# An antibody Fv against an OmpR/PhoB-type domain

The target was an OmpR/PhoB-type domain-containing protein from the Terrabacteria group.

Target sequence: MTKPFSPKELVARLRAVFRRIETATSTGSEMIRIAGLTLDVPRMRVTSELREIEELTPTEFELLATLTRQPGRVFTRAQLLDAIHGVAFESYERAIDAHIKNIRRKIEVKAGEPKYILTVYGVGYKFADK

Starting Fv, numbered sequentially along each chain: VH: EVQLLESGGGLVQPGGSLRLSCAASGFTLSGYGMSWVRQAPGKGLEWVSAIFEKYGIIYYADSVKGRFTISRDNSKNTLYLQMNSLRAEDTAVYYCAKAKGQTAIADFWGQGTLVTVSS VL: DIQMTQSPSSLSASVGDRVTITCRASQSVDDHLNWYQQKPGKAPKLLIYAASKLQSGVPSRFSGSGSGTDFTLTISSLQPEDFATYYCQQILGETKTFGQGTKVEIK

Backbone model:
Amino acid sequence: MTKPFSPKELVARLRAVFRRIETATSTGSEMIRIAGLTLDVPRMRVTSELREIEELTPTEFELLATLTRQPGRVFTRAQLLDAIHGVAFESYERAIDAHIKNIRRKIEVKAGEPKYILTVYGVGYKFADK
Amino acid sequence: EVQLLESGGGLVQPGGSLRLSCAASGFTLSGYGMSWVRQAPGKGLEWVSAIFEKYGIIYYADSVKGRFTISRDNSKNTLYLQMNSLRAEDTAVYYCAKAKGQTAIADFWGQGTLVTVSS
Amino acid sequence: DIQMTQSPSSLSASVGDRVTITCRASQSVDDHLNWYQQKPGKAPKLLIYAASKLQSGVPSRFSGSGSGTDFTLTISSLQPEDFATYYCQQILGETKTFGQGTKVEIK
């Protein structure tokens, strides 16, 4: 066997490409501006008015974009997993907690006292609506 | 003052059905996470189900999934547990619990209602 | 499901003793951990939530610590009213599992 990718990995890579193409064609140069953060969707970049922040991975960016598009909406781990399916096909529900932790480390002033991504104990995660 | 009153327990044959009620007073039920927890005689606590109405989210324990249905009637400020296809191992005291806001942190509990599943 | 294992399953102690109860999760639950007290014939009562936060009206002799997989409930000076069964509960997963309980008895 000389294939460079597993069939599942190939499908996930193709889905990620299709999602990027579809997003770019439907939204053009989409920017999400919320709570002093700016998400440059085509470039998958996040900047902050308050501080310099570390570059997010594609998976981390997609989670943050999903949350910020619907501020205040609580997403379950299963819903967040579905949202990133085309970017990170090997992710599991428990991996969502690790991704949220990494996003908080990068964008929050104090990761232990988050102001952007909030935990709803026993339910899931949301982006703060104020 | 917050009160939760469970009712609807009793003796039922295996394969039978019961509907438990939890009448809430002192708070609006839909504003809070609500749950059912059971305790078999002489045993520990076992979580059964939770509902987070504001978010449209319901969870069940694997042992009851497909047989039990949690629901509420907001006009009566009452939580329900419909229990179908009952088994002997469902014999327990069933507690209704209210959480802190729309979370799973159960800060107030009713006194429970006994369900006995026996031939 | 995330399994919660309490240790010990029972203990005997005297009034004034420092009592420590542990709870271990089969996988990380971060700080999504509650502690409850239950006296015979009574409903459970919340003591600690979010691993370490004291519930309103609970005496300060109760404290919780830990995160991830290992958690501890401590009673700094046991009182007569503290003889009860104690349960931990994780609420991270979709299922909100309890530990099997720890019975604290008078010596």

All structures and effects on binding described here came from prediction, and none was measured at the bench.

## CDR-H2 and CDR-H3

The first variant, Y to H at VH position 55, came out level with the starting design in the prediction. Neither could be placed reliably on the target, so there were no contacts to compare for this CDR-H2 residue. The starting design remained the reference, the best design so far and the parent of the next variant.

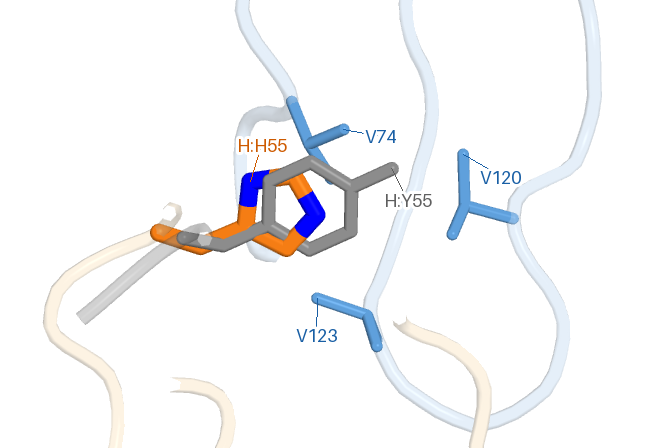
VH Y to H at position 55 is shown with target V74, V120 and V123, with the old side chain gray, the new one orange and target residues blue. Here and below, any dashes link polar atoms that lie close in one sampled model; the description keeps to bonds found in a majority of the models.

Y to F at VH position 59 gave a predicted gain and was carried forward. The Fv now had a defined pose, in which F59 only grazed target T76, G122 and V123. Removing the hydroxyl may have suited the edge of a largely nonpolar patch, but such light contact did not really explain the gain.

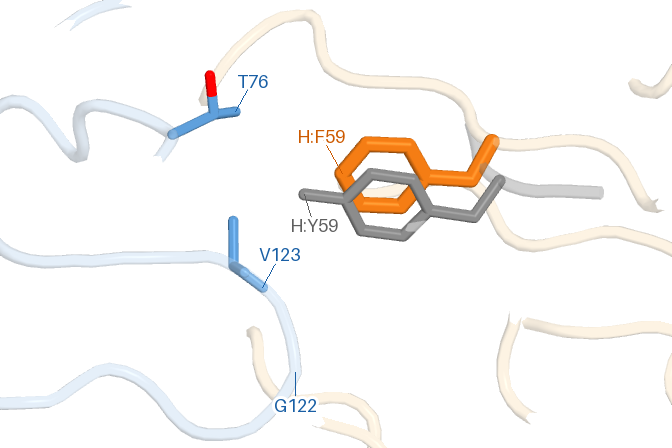
VH Y to F at position 59 is shown with target T76, G122 and V123.

In CDR-H3, I to M at VH position 105 left predicted binding about the same and was not kept. Both side chains lay against target Y121, which suggested that this contact had no special need for the branched shape of isoleucine.

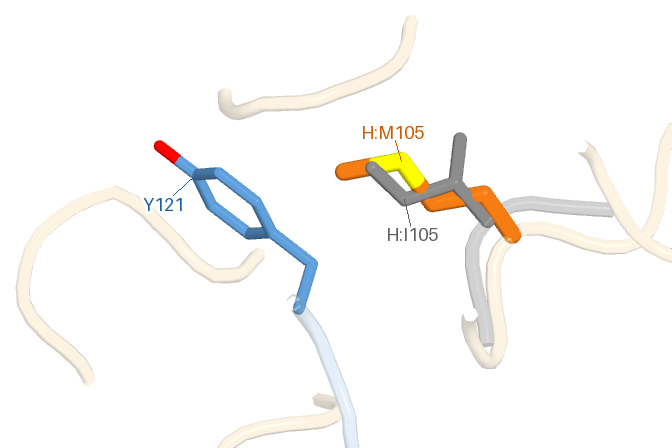
VH I to M at position 105 is shown with target Y121.

I to M at VH position 57 was computed to be unfavorable. The isoleucine had rested on target T76, and with methionine the complex no longer had a dependable pose. Here a compact, β-branched side chain may have offered a fit that a longer, more flexible one could not.

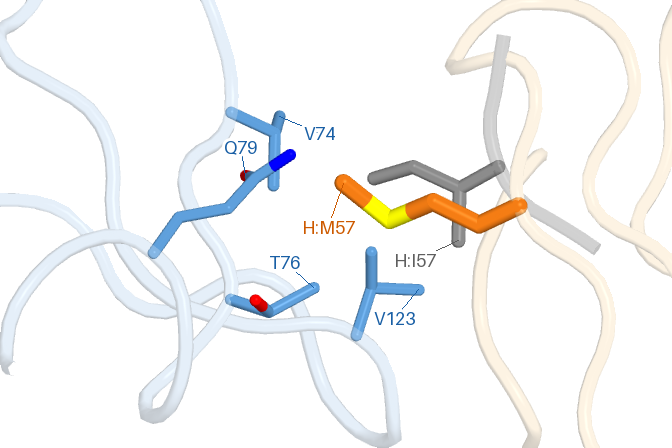
VH I to M at position 57 is shown with target V74, T76, Q79 and V123.

## VL and VH around target residues 121 to 123

I to R at VL position 91, in CDR-L3, produced a large predicted loss. I91 had sat against target Y121 and G122, whereas the arginine variant could not be docked with confidence. A long, charged side chain was probably hard to accommodate against a ring and a glycine backbone, and the isoleucine stayed.

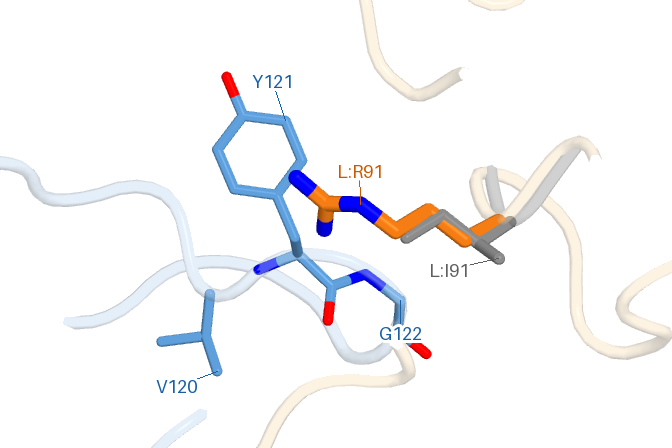
VL I to R at position 91 is laid onto the earlier design's pose, with target V120, Y121 and G122.

With F to M at VH position 52, the prediction was essentially unchanged. Methionine took over the ring's contact with target V123, and VH F59 settled against the same valine. Aromaticity seemed dispensable in this setting, but with nothing gained overall the reference retained F52.

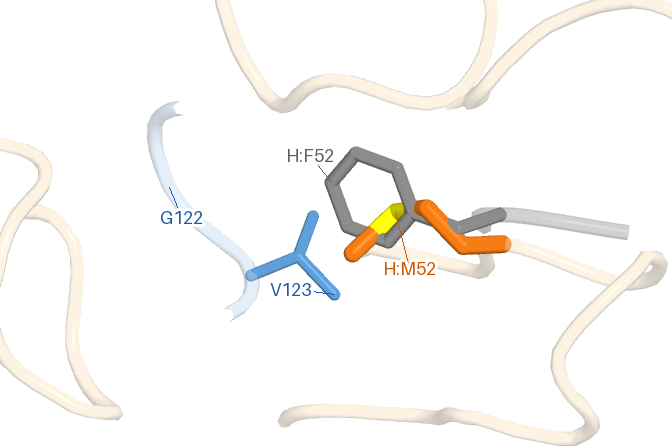
VH F to M at position 52 is shown with target G122 and V123.

The variant with D to A at VL position 31 was predicted to bind more weakly. This CDR-L1 aspartate had both hydrogen-bonded to target Y121 and lain against it, and without it the pose became uncertain. Alanine has no side-chain acceptor for a tyrosine hydroxyl, so the missing bond was a likely cause.

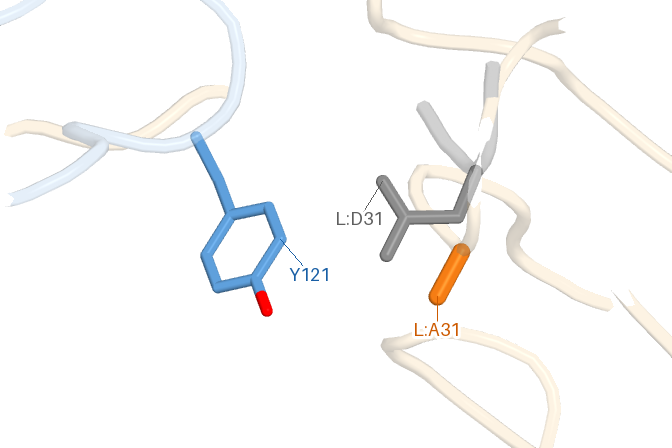
VL D to A at position 31 is shown with target Y121.

L to M at VL position 92 was computed to be neutral and was set aside. Leucine had leaned on target R77, while methionine reached target D97 instead. One contact with a charged surface residue had apparently been traded for another of similar worth.

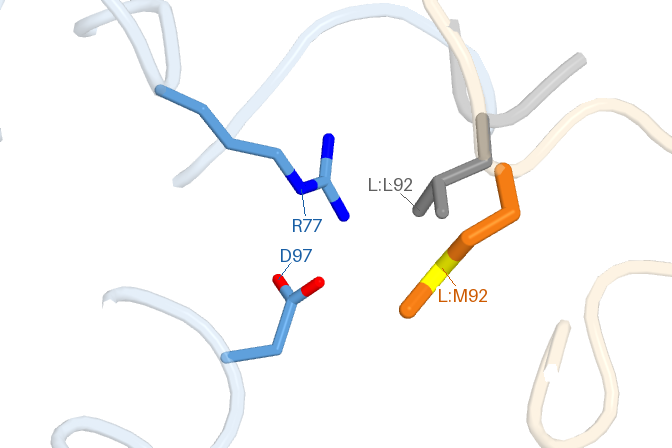
VL L to M at position 92 is shown with target R77 and D97.

## The VH loops at target V74, T76 and V123

Y to H at VH position 55, now made alongside VH F59, came out ahead in the prediction and entered the reference. The tyrosine had touched target V74. Histidine kept that contact, added target R73 and formed a hydrogen bond to the V74 backbone, although VL L92 lost its contact with target R77. The smaller ring plausibly brought a polar nitrogen within reach of the main chain. The same mutation had been neutral in the starting design, so its effect depended on the residue at VH position 59.

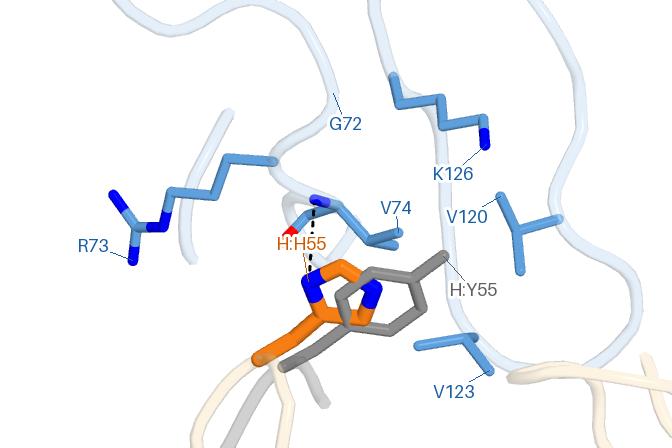
VH Y to H at position 55 is shown with target G72, R73, V74, V120, V123 and K126.

I to L at VH position 57 brought a predicted loss. Isoleucine had spanned target T76 and V123, but leucine held only T76. VH H55 picked up target V123 while giving up target R73 and its hydrogen bond to the V74 backbone. VL E94 also moved away from the like charge of target E93, evidently without making up the difference. Shifting a branch point by one carbon seemed enough to disturb the seating of the loop.

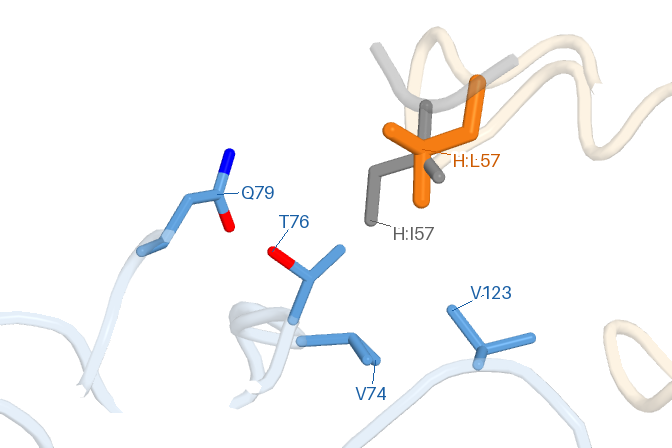
VH I to L at position 57 is shown with target V74, T76, Q79 and V123.

A to L at VH position 104 was computed to be favorable and was adopted. The main-chain hydrogen bond between this residue and target Y121 survived, as did its contact with target G122, and the larger side chain now reached target V123. VH F52 extended onto target V74 and V120, and VH Q102 gained a hydrogen bond to target K126. In exchange, VH H55 lost both its packing and its hydrogen bond at target V74, and VL K96 no longer pressed against target G122. Fuller coverage of the valines probably outweighed those losses.

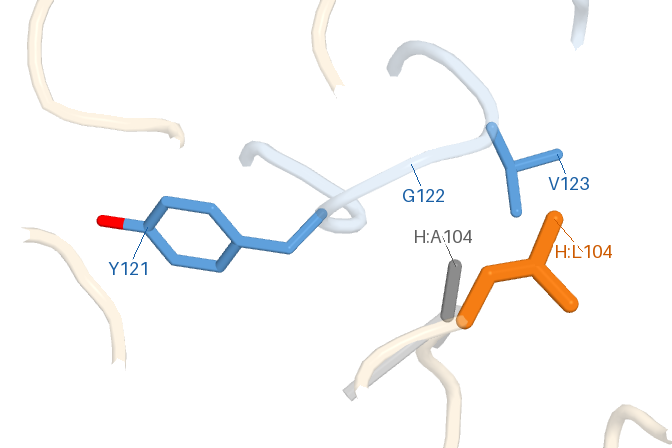
VH A to L at position 104 is shown with target Y121, G122 and V123.

I to K at VH position 57 came out far behind in the prediction. The contacts alone did not account for this, since lysine still met target T76 and V123 and even added a hydrogen bond to the backbone of target V74. The cost of partly burying a charge was one possible reason. Methionine, leucine and lysine had each fallen short here, and all lack the β-branch of isoleucine.

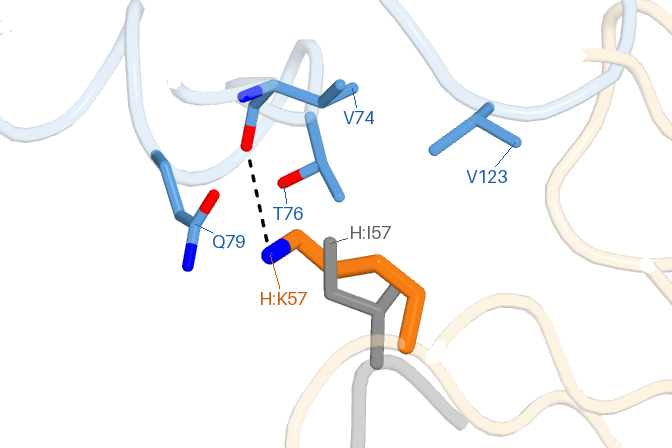
VH I to K at position 57 is shown with target V74, T76, Q79 and V123.

A large predicted loss followed F to D at VH position 52. The ring had covered target V74, V120 and V123, while aspartate merely brushed V123. Given that methionine had been tolerated in an earlier reference, the likely requirement was nonpolar bulk, which a short carboxylate could not supply.

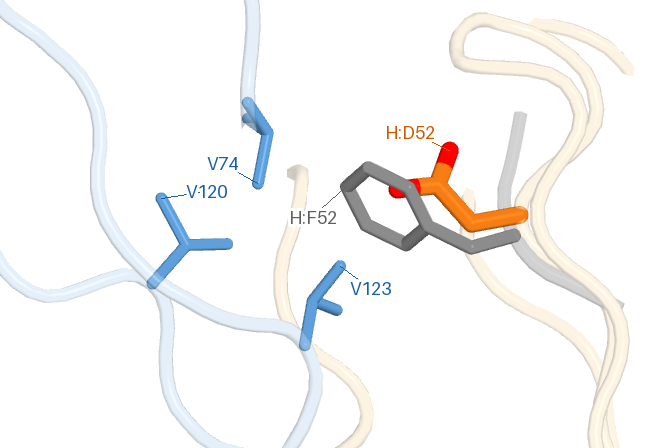
VH F to D at position 52 is shown with target V74, V120 and V123.

With L to N at VH position 104, the Fv was predicted to bind much more weakly. Asparagine preserved the main-chain bond to target Y121 and the contact with target G122, but lost target V123. VH F52 came off target V74 and V120, and VH Q102 lost its bond to target K126, undoing the additions that had accompanied leucine. New contacts from VH H55 and I57 to target V74, and from VH F59 to target T76, did not compensate. Asparagine is close to leucine in shape, so its polarity was the probable problem.

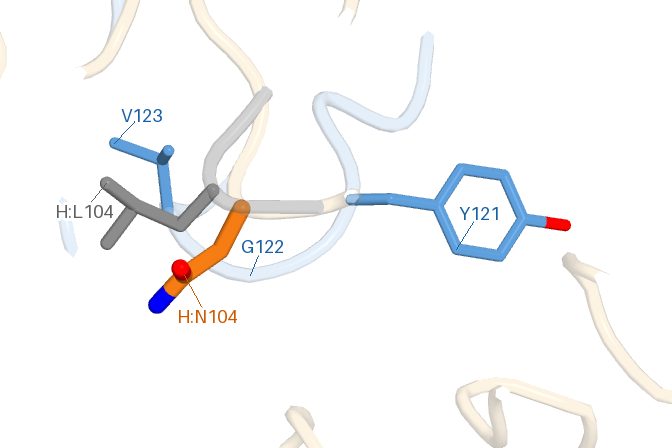
VH L to N at position 104 is shown with target Y121, G122 and V123.

## Target Y121 and the VL rim

I to F at VH position 105 made no appreciable difference to the prediction, and the reference kept isoleucine. Phenylalanine also lay against target Y121, while VH I57 gained a contact with target V74. As with methionine earlier, the tyrosine seemed to accept a nonpolar neighbor of a different shape.

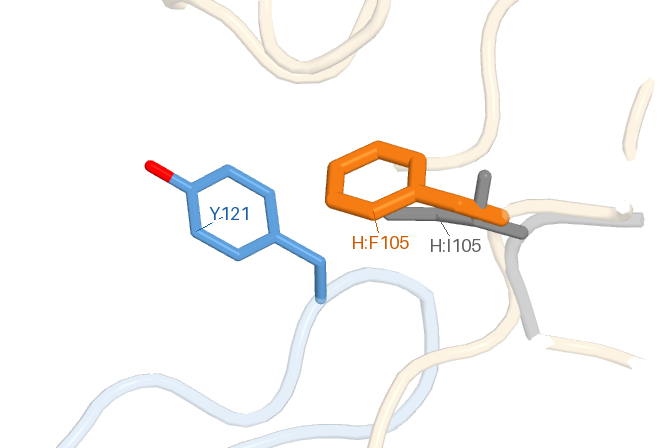
VH I to F at position 105 is shown with target Y121.

G to R at VL position 93 was predicted to bind about as well as the reference and was not retained. Neither residue made a persistent contact with the target. VL K96 regained its packing against target G122, and the backbone of VL S28 lost a hydrogen bond to target R94. The arginine presumably stayed in solvent, where its charge cost little.

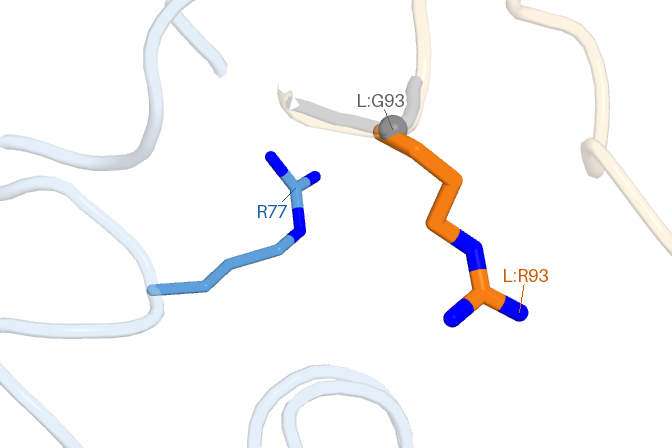
VL G to R at position 93 is shown with target R77.

H to Q at VL position 32 yielded a predicted gain and became part of the reference. Glutamine maintained the histidine's contact with target Y121 and added a hydrogen bond to the backbone of target G122. Glycine leaves its main chain accessible, and the flexible amide probably reached it in a way the rigid ring had not.

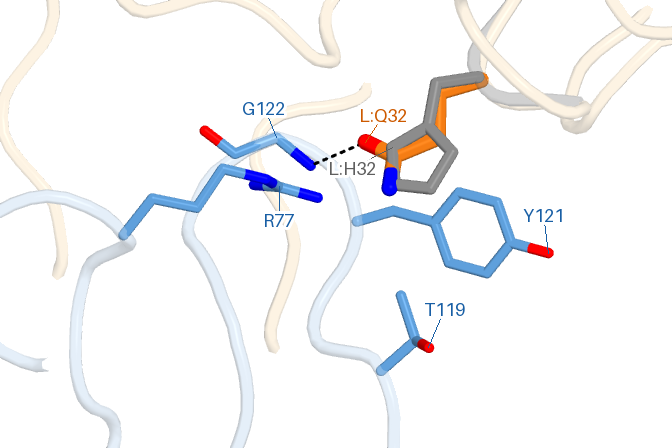
VL H to Q at position 32 is shown with target R77, T119, Y121 and G122.

## The whole interface

That variant was the best design overall. It carried Y to H at position 55, Y to F at position 59 and A to L at position 104 in VH, together with H to Q at position 32 in VL. It came out far ahead of the starting design in the prediction, although confidence in its modelled interface was only moderate.

Final Fv: VH: EVQLLESGGGLVQPGGSLRLSCAASGFTLSGYGMSWVRQAPGKGLEWVSAIFEKHGIIFYADSVKGRFTISRDNSKNTLYLQMNSLRAEDTAVYYCAKAKGQTLIADFWGQGTLVTVSS VL: DIQMTQSPSSLSASVGDRVTITCRASQSVDDQLNWYQQKPGKAPKLLIYAASKLQSGVPSRFSGSGSGTDFTLTISSLQPEDFATYYCQQILGETKTFGQGTKVEIK

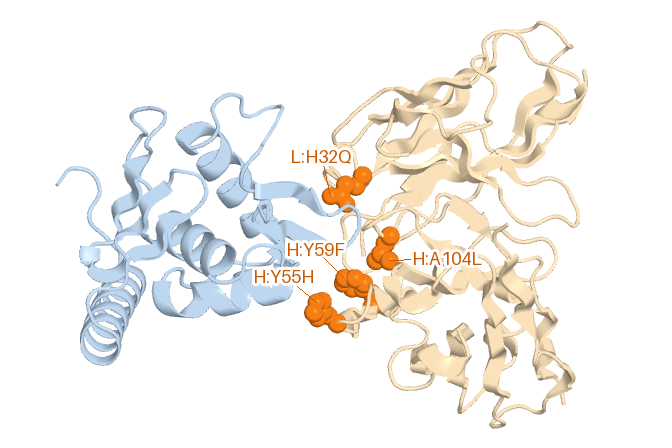
The final complex is shown with the target pale blue, the Fv pale orange and the side chains that differ from the start as orange spheres.

The predictions favored a binder that surrounded target Y121 and G122 with nonpolar side chains and well-placed hydrogen bonds. VH T103 and I105 and VL A50 and I91 lined the tyrosine, with methionine or phenylalanine also acceptable at VH position 105. VL D31 and the main chain of VH L104 bonded to target Y121, while VL Q32 and K96 bonded to the backbone of target G122.

Over target V74, T76, V120 and V123, they favored hydrophobic VH residues: a bulky one at position 52, isoleucine at 57 and leucine at 104. Histidine at VH position 55 and phenylalanine at 59 were each preferred to tyrosine when adopted, although neither held a clear contact in the final model. At the rim, VL Q27 bonded to target R94, and VL positions 92 and 93 tolerated the mutations tried. VL D30 and E94 remained near the like charges of target D97 and E93, respectively, and replacing them went untested.

The mutations to avoid, by these predictions, were those that put charged or polar groups into the nonpolar contacts at VH positions 52, 57 and 104 or VL position 91, reshaped VH I57 even conservatively, or removed the hydrogen-bonding side chain of VL D31.